The target is a bacterial 5-hydroxyisourate hydrolase.

Target sequence: MSAGISVGAGLSTHVLDTARGRPAAGISIQLHAVEEGGQRRLLNTAMTNQDGRTDAPLIERGTLTIGTYELTFHVAAYFEGLAGVSQPPFLDVVALRFTVADTAAHYHVPLLVSPWSYSTYRGS

Starting binder sequence: GFPMLENFSVDGFTRAQLEREARRVLASLADPEARRFVRALLEHAIDLNAEAKRLGPVQKAADEAAIRQIFGLVRESLRRNQ

A model of the two together, with the target as the first chain:
């Protein structure tokens, strides 16, 4: 059964703290599948390590399916206590909703984030 | 200087040129945390550039703009760590 497992297919992320110029260690992440009708089903949770990555892929090899997904990054909690951040903070959570159309591809969805702005893009 | 940080275009640099300049940028940073941050940015930029070379003009220009923003963050980190 394990023979022929597709290599490289999966989902990963990488979080960089652009306010302080460092990887974002200790940011809480949730991953949901978005079902027909808009319901979300929790697939995984993770905390970023010292490099701003997760220790394991958010979606393991062989389980990536076509569909809509949402990554949620708990940025307000991560930036708690940083000088100059308003209360309540401008960014609370960052939600990235995206689709998977190719289950053989690897999806890398990083977040570059400060308390006031973020950007993302699809990598591999 | 670092031409890729100042005069970047998707088609103006080969992967080998970007990787060579990335190594020189990283070698100029003493602080390990800054180096990890900049390494991540450069890896993202190089990956985006490789993909962008295969795209039509509109998408290529969008990815070029994203890469220039990433390089702006690299320049800021270099400035902070001098």
């Amino acid at each position: 059964m394990s023979a022929g497992i597709s290599v490289g297919a999966g989902l990963s992320t990488h979080v960089l703290d652009t306010a302080r110029g460092r990887p974002a260690a200790g940011i809480s992440i949730q991953l949901h599948a978005v079902e027909e009708g808009g319901q979300r089903r929790l697939l995984n949770t993770a905390m970023t390590n010292q490099d701003g990555r997760t220790d394991a892929p958010l979606i393991e090899r062989g389980t990536l399916t076509i569909g809509t997904y949402e990554l949620t990054f708990h940025v307000a909690a991560y930036f708690e206590g940083l000088a100059g951040v308003s209360q309540p903070p401008f960014l609370d959570v960052v939600a990235l909703r995206f689709t998977v159309a190719d289950t053989a591809a690897h999806y890398h969805v990083p977040l570059l984030v400060s308390p006031w702005s973020y950007s993302t893009y699809r990598g591999s | 200087g670092f031409p890729m940080l100042e005069n970047f275009s998707v088609d103006g640099f080969t992967r080998a040129q970007l990787e060579r300049e990335a190594r020189r940028v990283l070698a100029s940073l003493a602080d390990p945390e800054a180096r990890r941050f900049v390494r991540a940015l450069l890896e993202h930029a190089i990956d985006l550039n490789a993909e962008a070379k295969r795209l039509g003009p509109v998408q290529k220009a969008a990815d070029e703009a994203a890469i220039r923003q990433i390089f702006g963050l690299v320049r800021e980190s270099l400035r902070r760590n001098q």

All structures and binding outcomes here are computed predictions, untested by experiment.

Consider first E43D, I70V and R80E, which together are predicted to hurt binding. In the starting binder, which serves as the template, Glu43 forms a salt bridge with target Arg53, Ile70 rests against target Tyr121, and Arg80 hydrogen-bonds to the target backbone at Ala19 and Arg20. Glutamate cannot donate such bonds, but the mutant cannot be placed reliably on the target, so the cause is uncertain. The template stays.

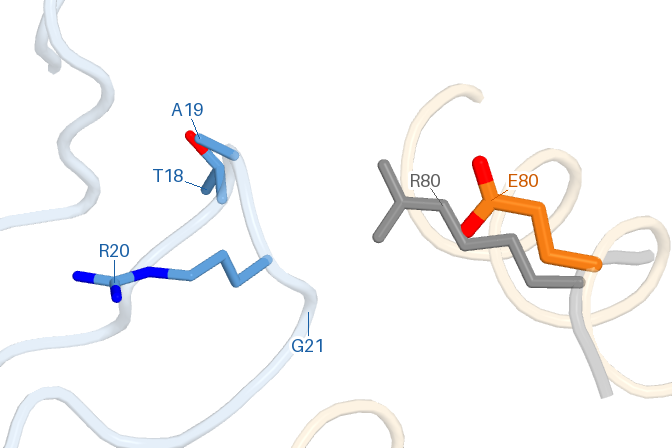
R80E near target Thr18, Ala19, Arg20 and Gly21, with the old side chain gray, the new one orange and target residues blue. Dashes in these pictures mark polar contacts in a single prediction; only those that persist from model to model count as bonds in the text.

With F37Q and R80Q, the binder is expected to hold the target far less firmly. The template's Phe37 lies against target Leu16, Thr18, Gly21 and Arg22. Polar glutamine is probably a poor substitute for a ring covering this patch, although Arg80 is removed too and no dependable binding arrangement emerges. Neither mutation is kept.

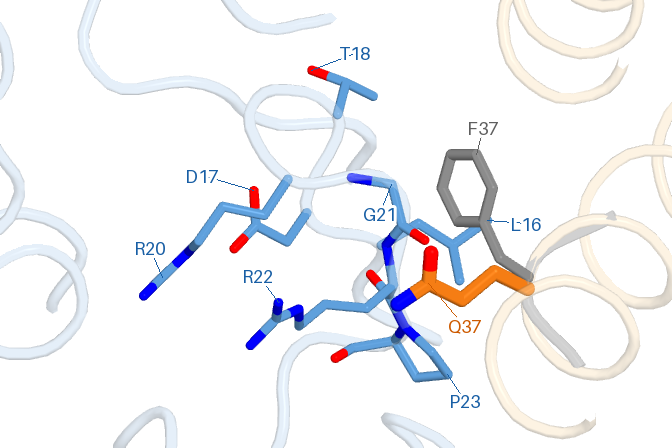
F37Q laid onto the template's pose, beside target Leu16, Thr18, Gly21 and Arg22.

Relative to the template, R36K, L48M and L73S seem to disfavor the modelled complex. Binder Lys36 preserves the salt bridge to target Asp51 and adds contact with Pro23, while Met48, like leucine, meets target Tyr121. Ser73, however, only grazes target Thr18, against which Leu73 packs. That lost packing may explain the decline, but it is not tested alone. The mutant is set aside.

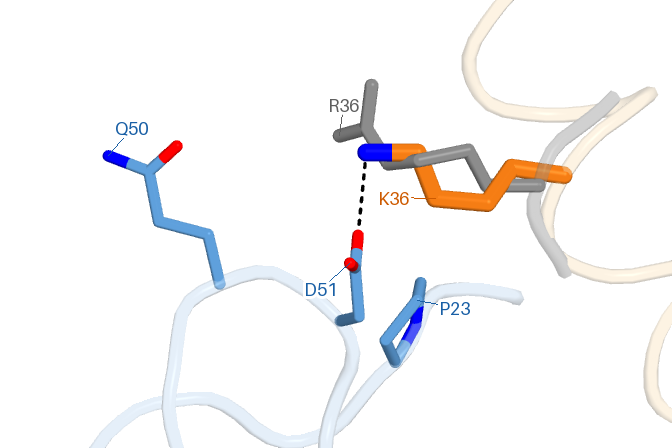
R36K beside target Pro23, Gln50 and Asp51.

The next mutant carries only R36F and is predicted to be a looser binder than the template. Phenylalanine cannot replace the salt bridge from binder Arg36 to target Asp51, and the mutant's position on the target becomes uncertain. Arg36 is retained, its positive charge apparently suiting this acidic neighbor.

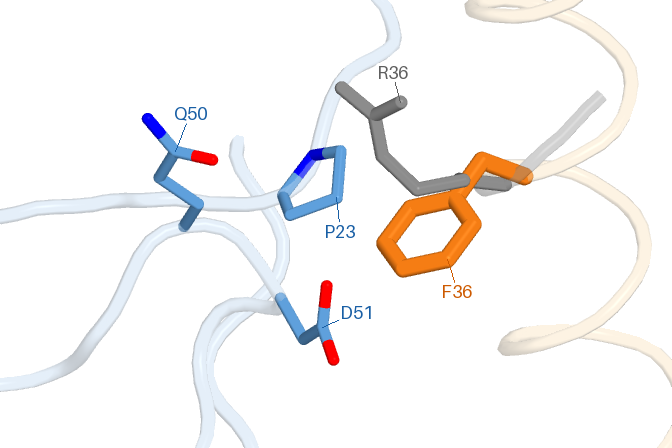
R36F with target Pro23, Gln50 and Asp51.

Now consider I70N, which is predicted to help binding. Ile70, on the binder's third helix, simply packs against target Tyr121; asparagine keeps that packing and adds a hydrogen bond. Tyrosine has a polar hydroxyl as well as a ring, so a small amide plausibly complements it better than a hydrocarbon. Elsewhere, binder Ala66 gains contact with Tyr121, and binder Arg36 with target Pro23. This mutant becomes the template.

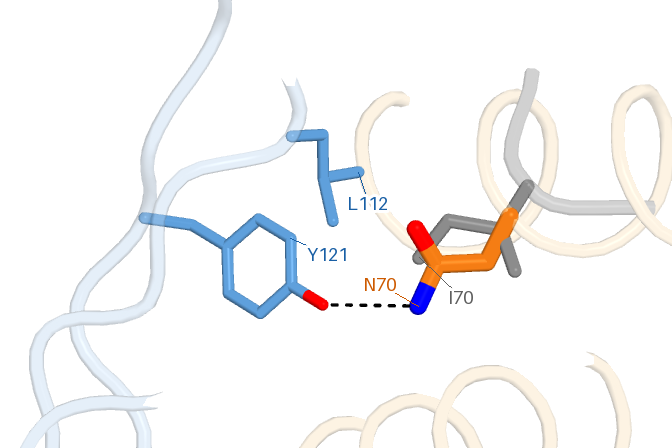
I70N beside target Leu112 and Tyr121.

With H44D and E51R, both on the second helix, the binder is computed to hold the target more firmly. The template's His44 hydrogen-bonds to target His14 and Tyr121 and packs against both and Pro110. Asp44 gives up the His14 and Pro110 packing but extends the hydrogen bonding to target His108, as suits a carboxylate among potential donors. Binder Glu51 has no lasting partner, whereas Arg51 bonds to the backbone of target Arg122, despite their like charges, and touches Ser124. Either mutation could supply the gain, and both are carried forward.

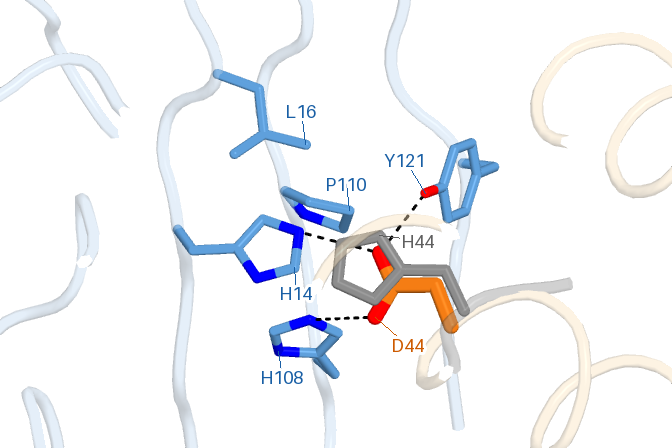
H44D among target His14, His108, Pro110 and Tyr121.

Compared with this template, E33D and N49F appear to favor the predicted complex. Binder Asp33 still lies against target Arg22 but lacks the salt bridge made by the longer glutamate. Binder position 49 has no steady contact before or after. Packing is also lost between binder Leu41, Leu48 and Arg51 and target Leu112, Gly123 and Ser124, respectively. The contacts do not explain the improvement, but both mutations join the template.

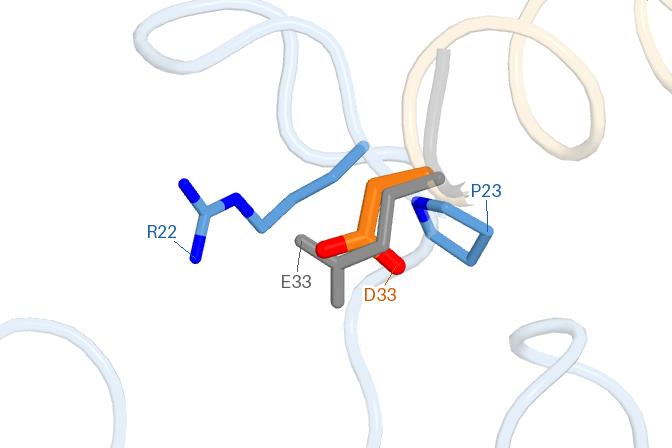
E33D next to target Arg22 and Pro23.

Under evaluation next are A40Y and D47H, which yield a looser predicted binder. On the second helix, Ala40 sits against target Leu16; Tyr40 also reaches His14, Asp51 and Arg53, hydrogen-bonding to Asp51. Binder His47 settles against target Ser124, which Asp47 only brushes. More contact is thus no guarantee of improvement, and the bulky tyrosine may crowd a place suited to alanine. The template is unchanged.

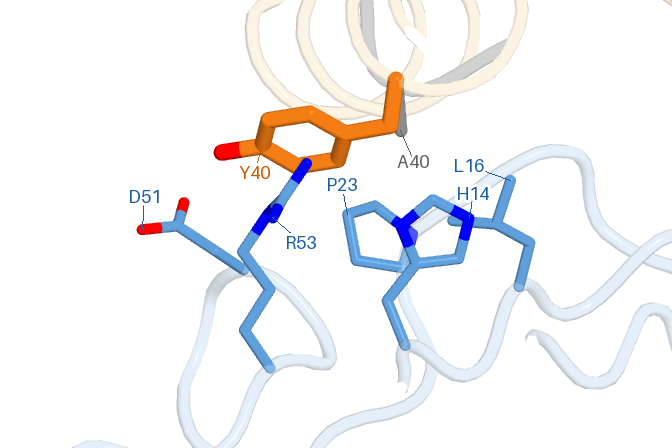
A40Y among target His14, Leu16, Asp51 and Arg53.

Take next G12R, L55A and A66T, which together are expected to help binding. Binder positions 12 and 55 lie in loops and make no sustained target contact in either form. On the third helix, Thr66 packs against target Tyr121 as Ala66 does. The larger threonine may fit the ring more closely, though indirect loop effects are also possible. All three enter the template.

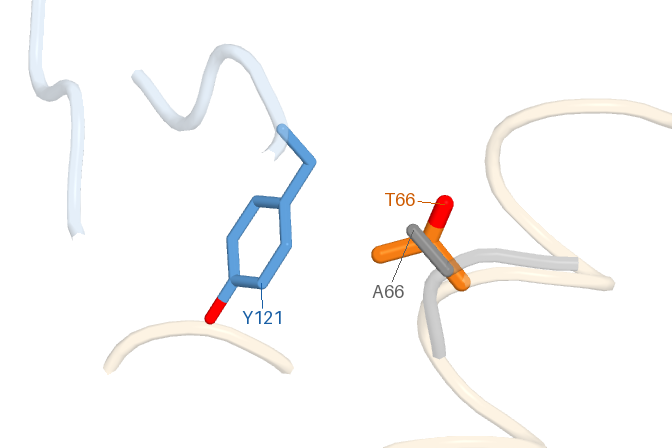
A66T beside target Tyr121.

With E19M and D33L, the modelled binder holds the target about as firmly as before. Position 19, on the binder's first helix, has no regular partner with either side chain. Leu33 leans on target Arg22 just as Asp33 does, suggesting that a negative charge is unnecessary here. Neither mutation is adopted.

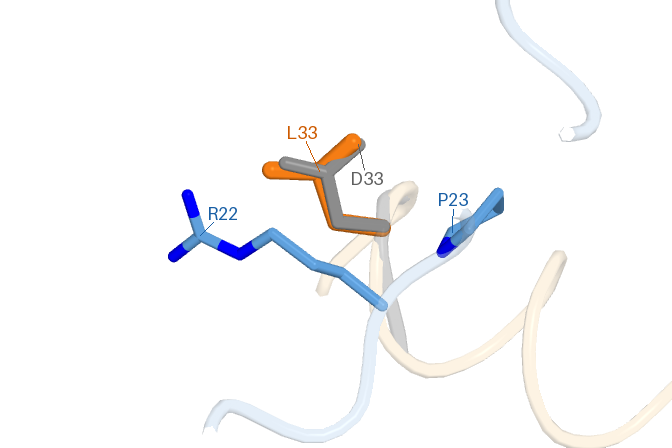
D33L next to target Arg22 and Pro23.

Against the template, R36V and D44L seem to disfavor complex formation in the prediction. Binder Val36 still touches target Pro23 and Asp51 but cannot form the salt bridge. Leu44 packs against target Pro110 and Tyr121 while forfeiting the hydrogen bonds to His14, His108 and Tyr121. New hydrogen bonds from binder Asp47 to target Ser124 apparently fail to offset these polar losses, and the template stands.

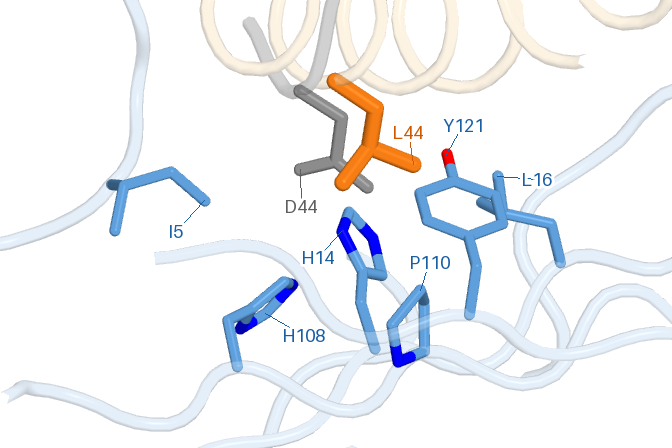
D44L among target His14, His108, Pro110 and Tyr121.

The mutant combining A34I, A40T and D44L is predicted to be a far looser binder than the template. Binder Ile34, like alanine, scarcely reaches target Gly21. Thr40 keeps contact with target Leu16 and adds packing and a hydrogen bond to His14. Leu44 again lacks the aspartate's hydrogen bonds, and binder Asp33 loses contact with target Arg22. The missing polar network is a likely contributor, perhaps compounded by extra bulk at position 40. None is kept.

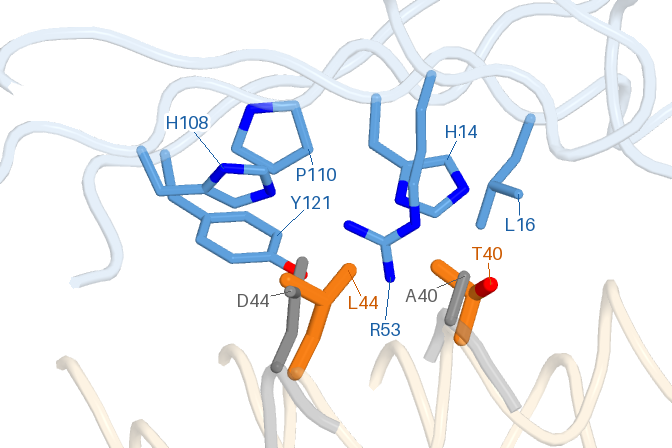
D44L and A40T with target His14, Leu16, His108, Pro110 and Tyr121.

Turn to R36P, E43A and R80A, which are computed to hurt binding. Binder Pro36 touches target Pro23 but loses Asp51, and proline may also strain the helix. The alanines give up the salt bridge to target Arg53 and the hydrogen bond to the backbone of target Ala19. These simultaneous losses cannot be weighed separately, and the template is retained.

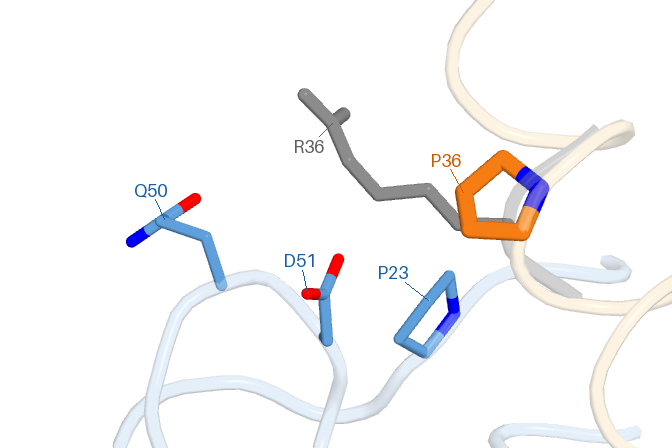
R36P near target Pro23, Gln50 and Asp51.

With Q69R, the binder is expected to hold the target about as firmly as the template does. Gln69, on the third helix, only skims target Ser119, and arginine finds no stable partner. There seems to be little to lose at this position, and glutamine stays.

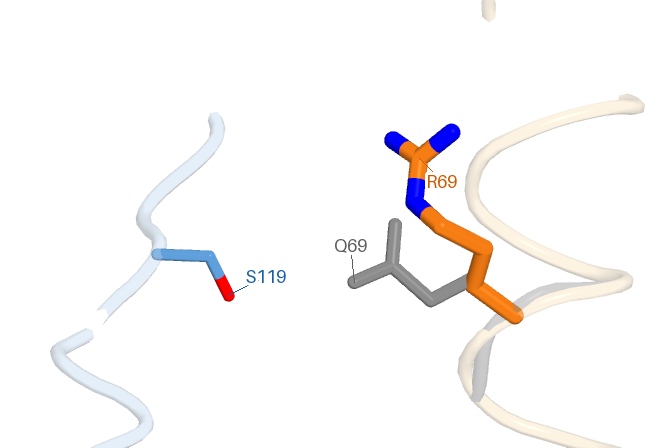
Q69R near target Ser119.

Relative to the template, E43R seems to leave predicted complex formation essentially unaffected. The charge reversal removes the salt bridge to target Arg53, while binder Leu48 and Arg51 regain contact with target Gly123 and Ser124, respectively. Either the bridge contributes little, as is common for solvent-exposed ion pairs, or the recovered packing compensates. The template keeps Glu43.

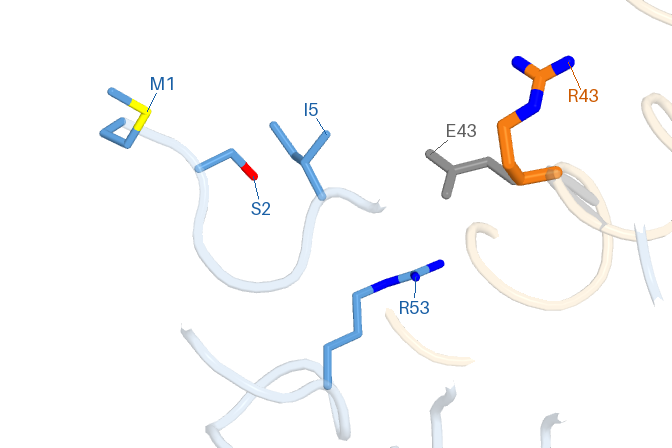
E43R with target Met1, Ser2, Ile5 and Arg53.

When D11E and Q69E are evaluated, the mutant is modelled as roughly as tight a binder as the template. Binder loop residue 11 has no persistent target contact in either form, and Glu69 loses the faint touch on target Ser119. Position 69 again looks peripheral, and neither mutation is carried forward.

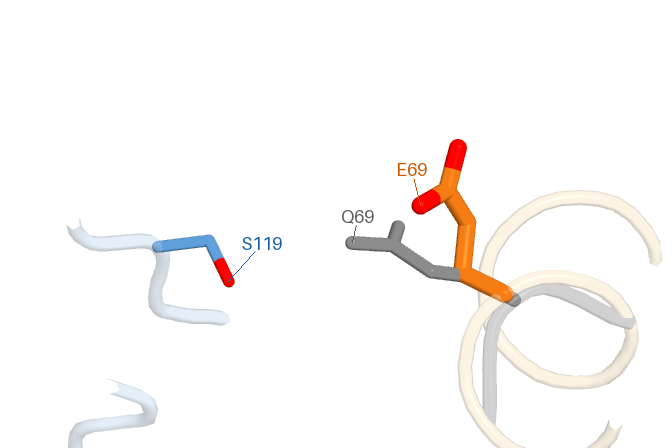
Q69E near target Ser119.

Consider E19L, which is predicted to leave binding about the same. Unlike glutamate, binder Leu19 packs against target Met1. Chain ends are often mobile, which may be why this hydrophobic contact brings no evident benefit. The template remains as it is.

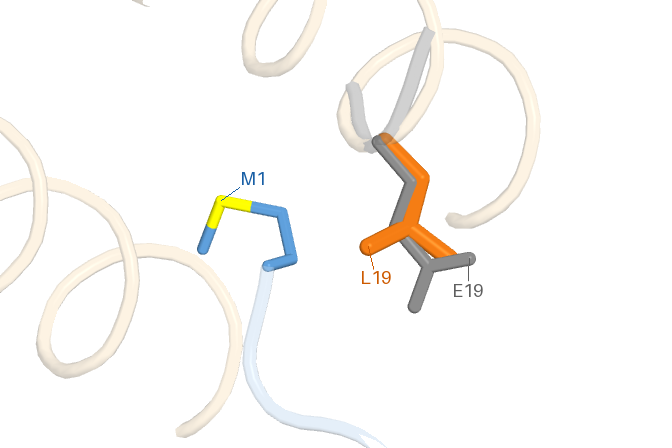
E19L beside target Met1.

The best design overall carries G12R, E33D, H44D, N49F, E51R, L55A, A66T and I70N. Its predicted binding is far better than that of the starting binder, and its interface is modelled with confidence.

Final binder sequence: GFPMLENFSVDRFTRAQLEREARRVLASLADPDARRFVRALLEDAIDLFARAKRAGPVQKAADEATIRQNFGLVRESLRRNQ

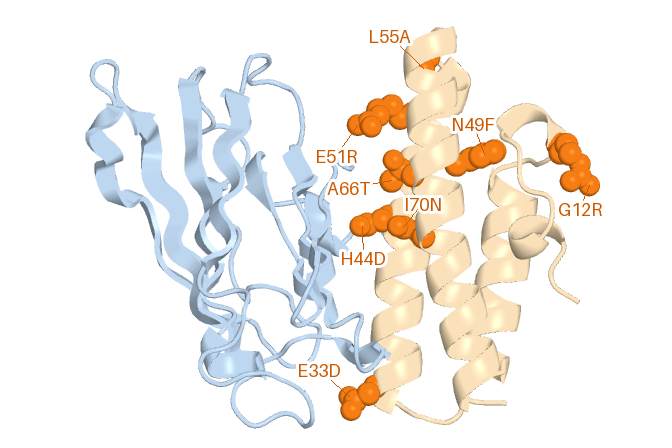
The final complex, with the target pale blue, the binder pale orange and side chains that differ from the start as orange spheres.

The predictions favor a binder whose second and third helices combine hydrophobic packing with well-placed polar groups. Binder Phe37, a small Ala40 and Leu41 cover target Leu16, while Phe37 and Leu73 cover Thr18. Target Tyr121 is surrounded by binder Asp44, Leu48, Thr66 and Asn70. The clearest preferences, each supported by a single mutation, are hydrogen-bonding asparagine over isoleucine at position 70 and arginine over phenylalanine at position 36, opposite target Asp51. Combined mutations also support aspartate at 44, facing target His14, His108 and Tyr121, and arginines at 51 and 80 that bond to the target backbone.

The predictions argue against removing the positive charge at binder position 36. Less certainly, since the mutations come in groups, they disfavor polar replacements at 37 and 73, larger side chains at 40, leucine at 44 and loss of Arg80. Binder positions 19, 33, 43 and 69 tolerate changes of charge, so a salt bridge or added contact there should not be assumed to strengthen predicted binding.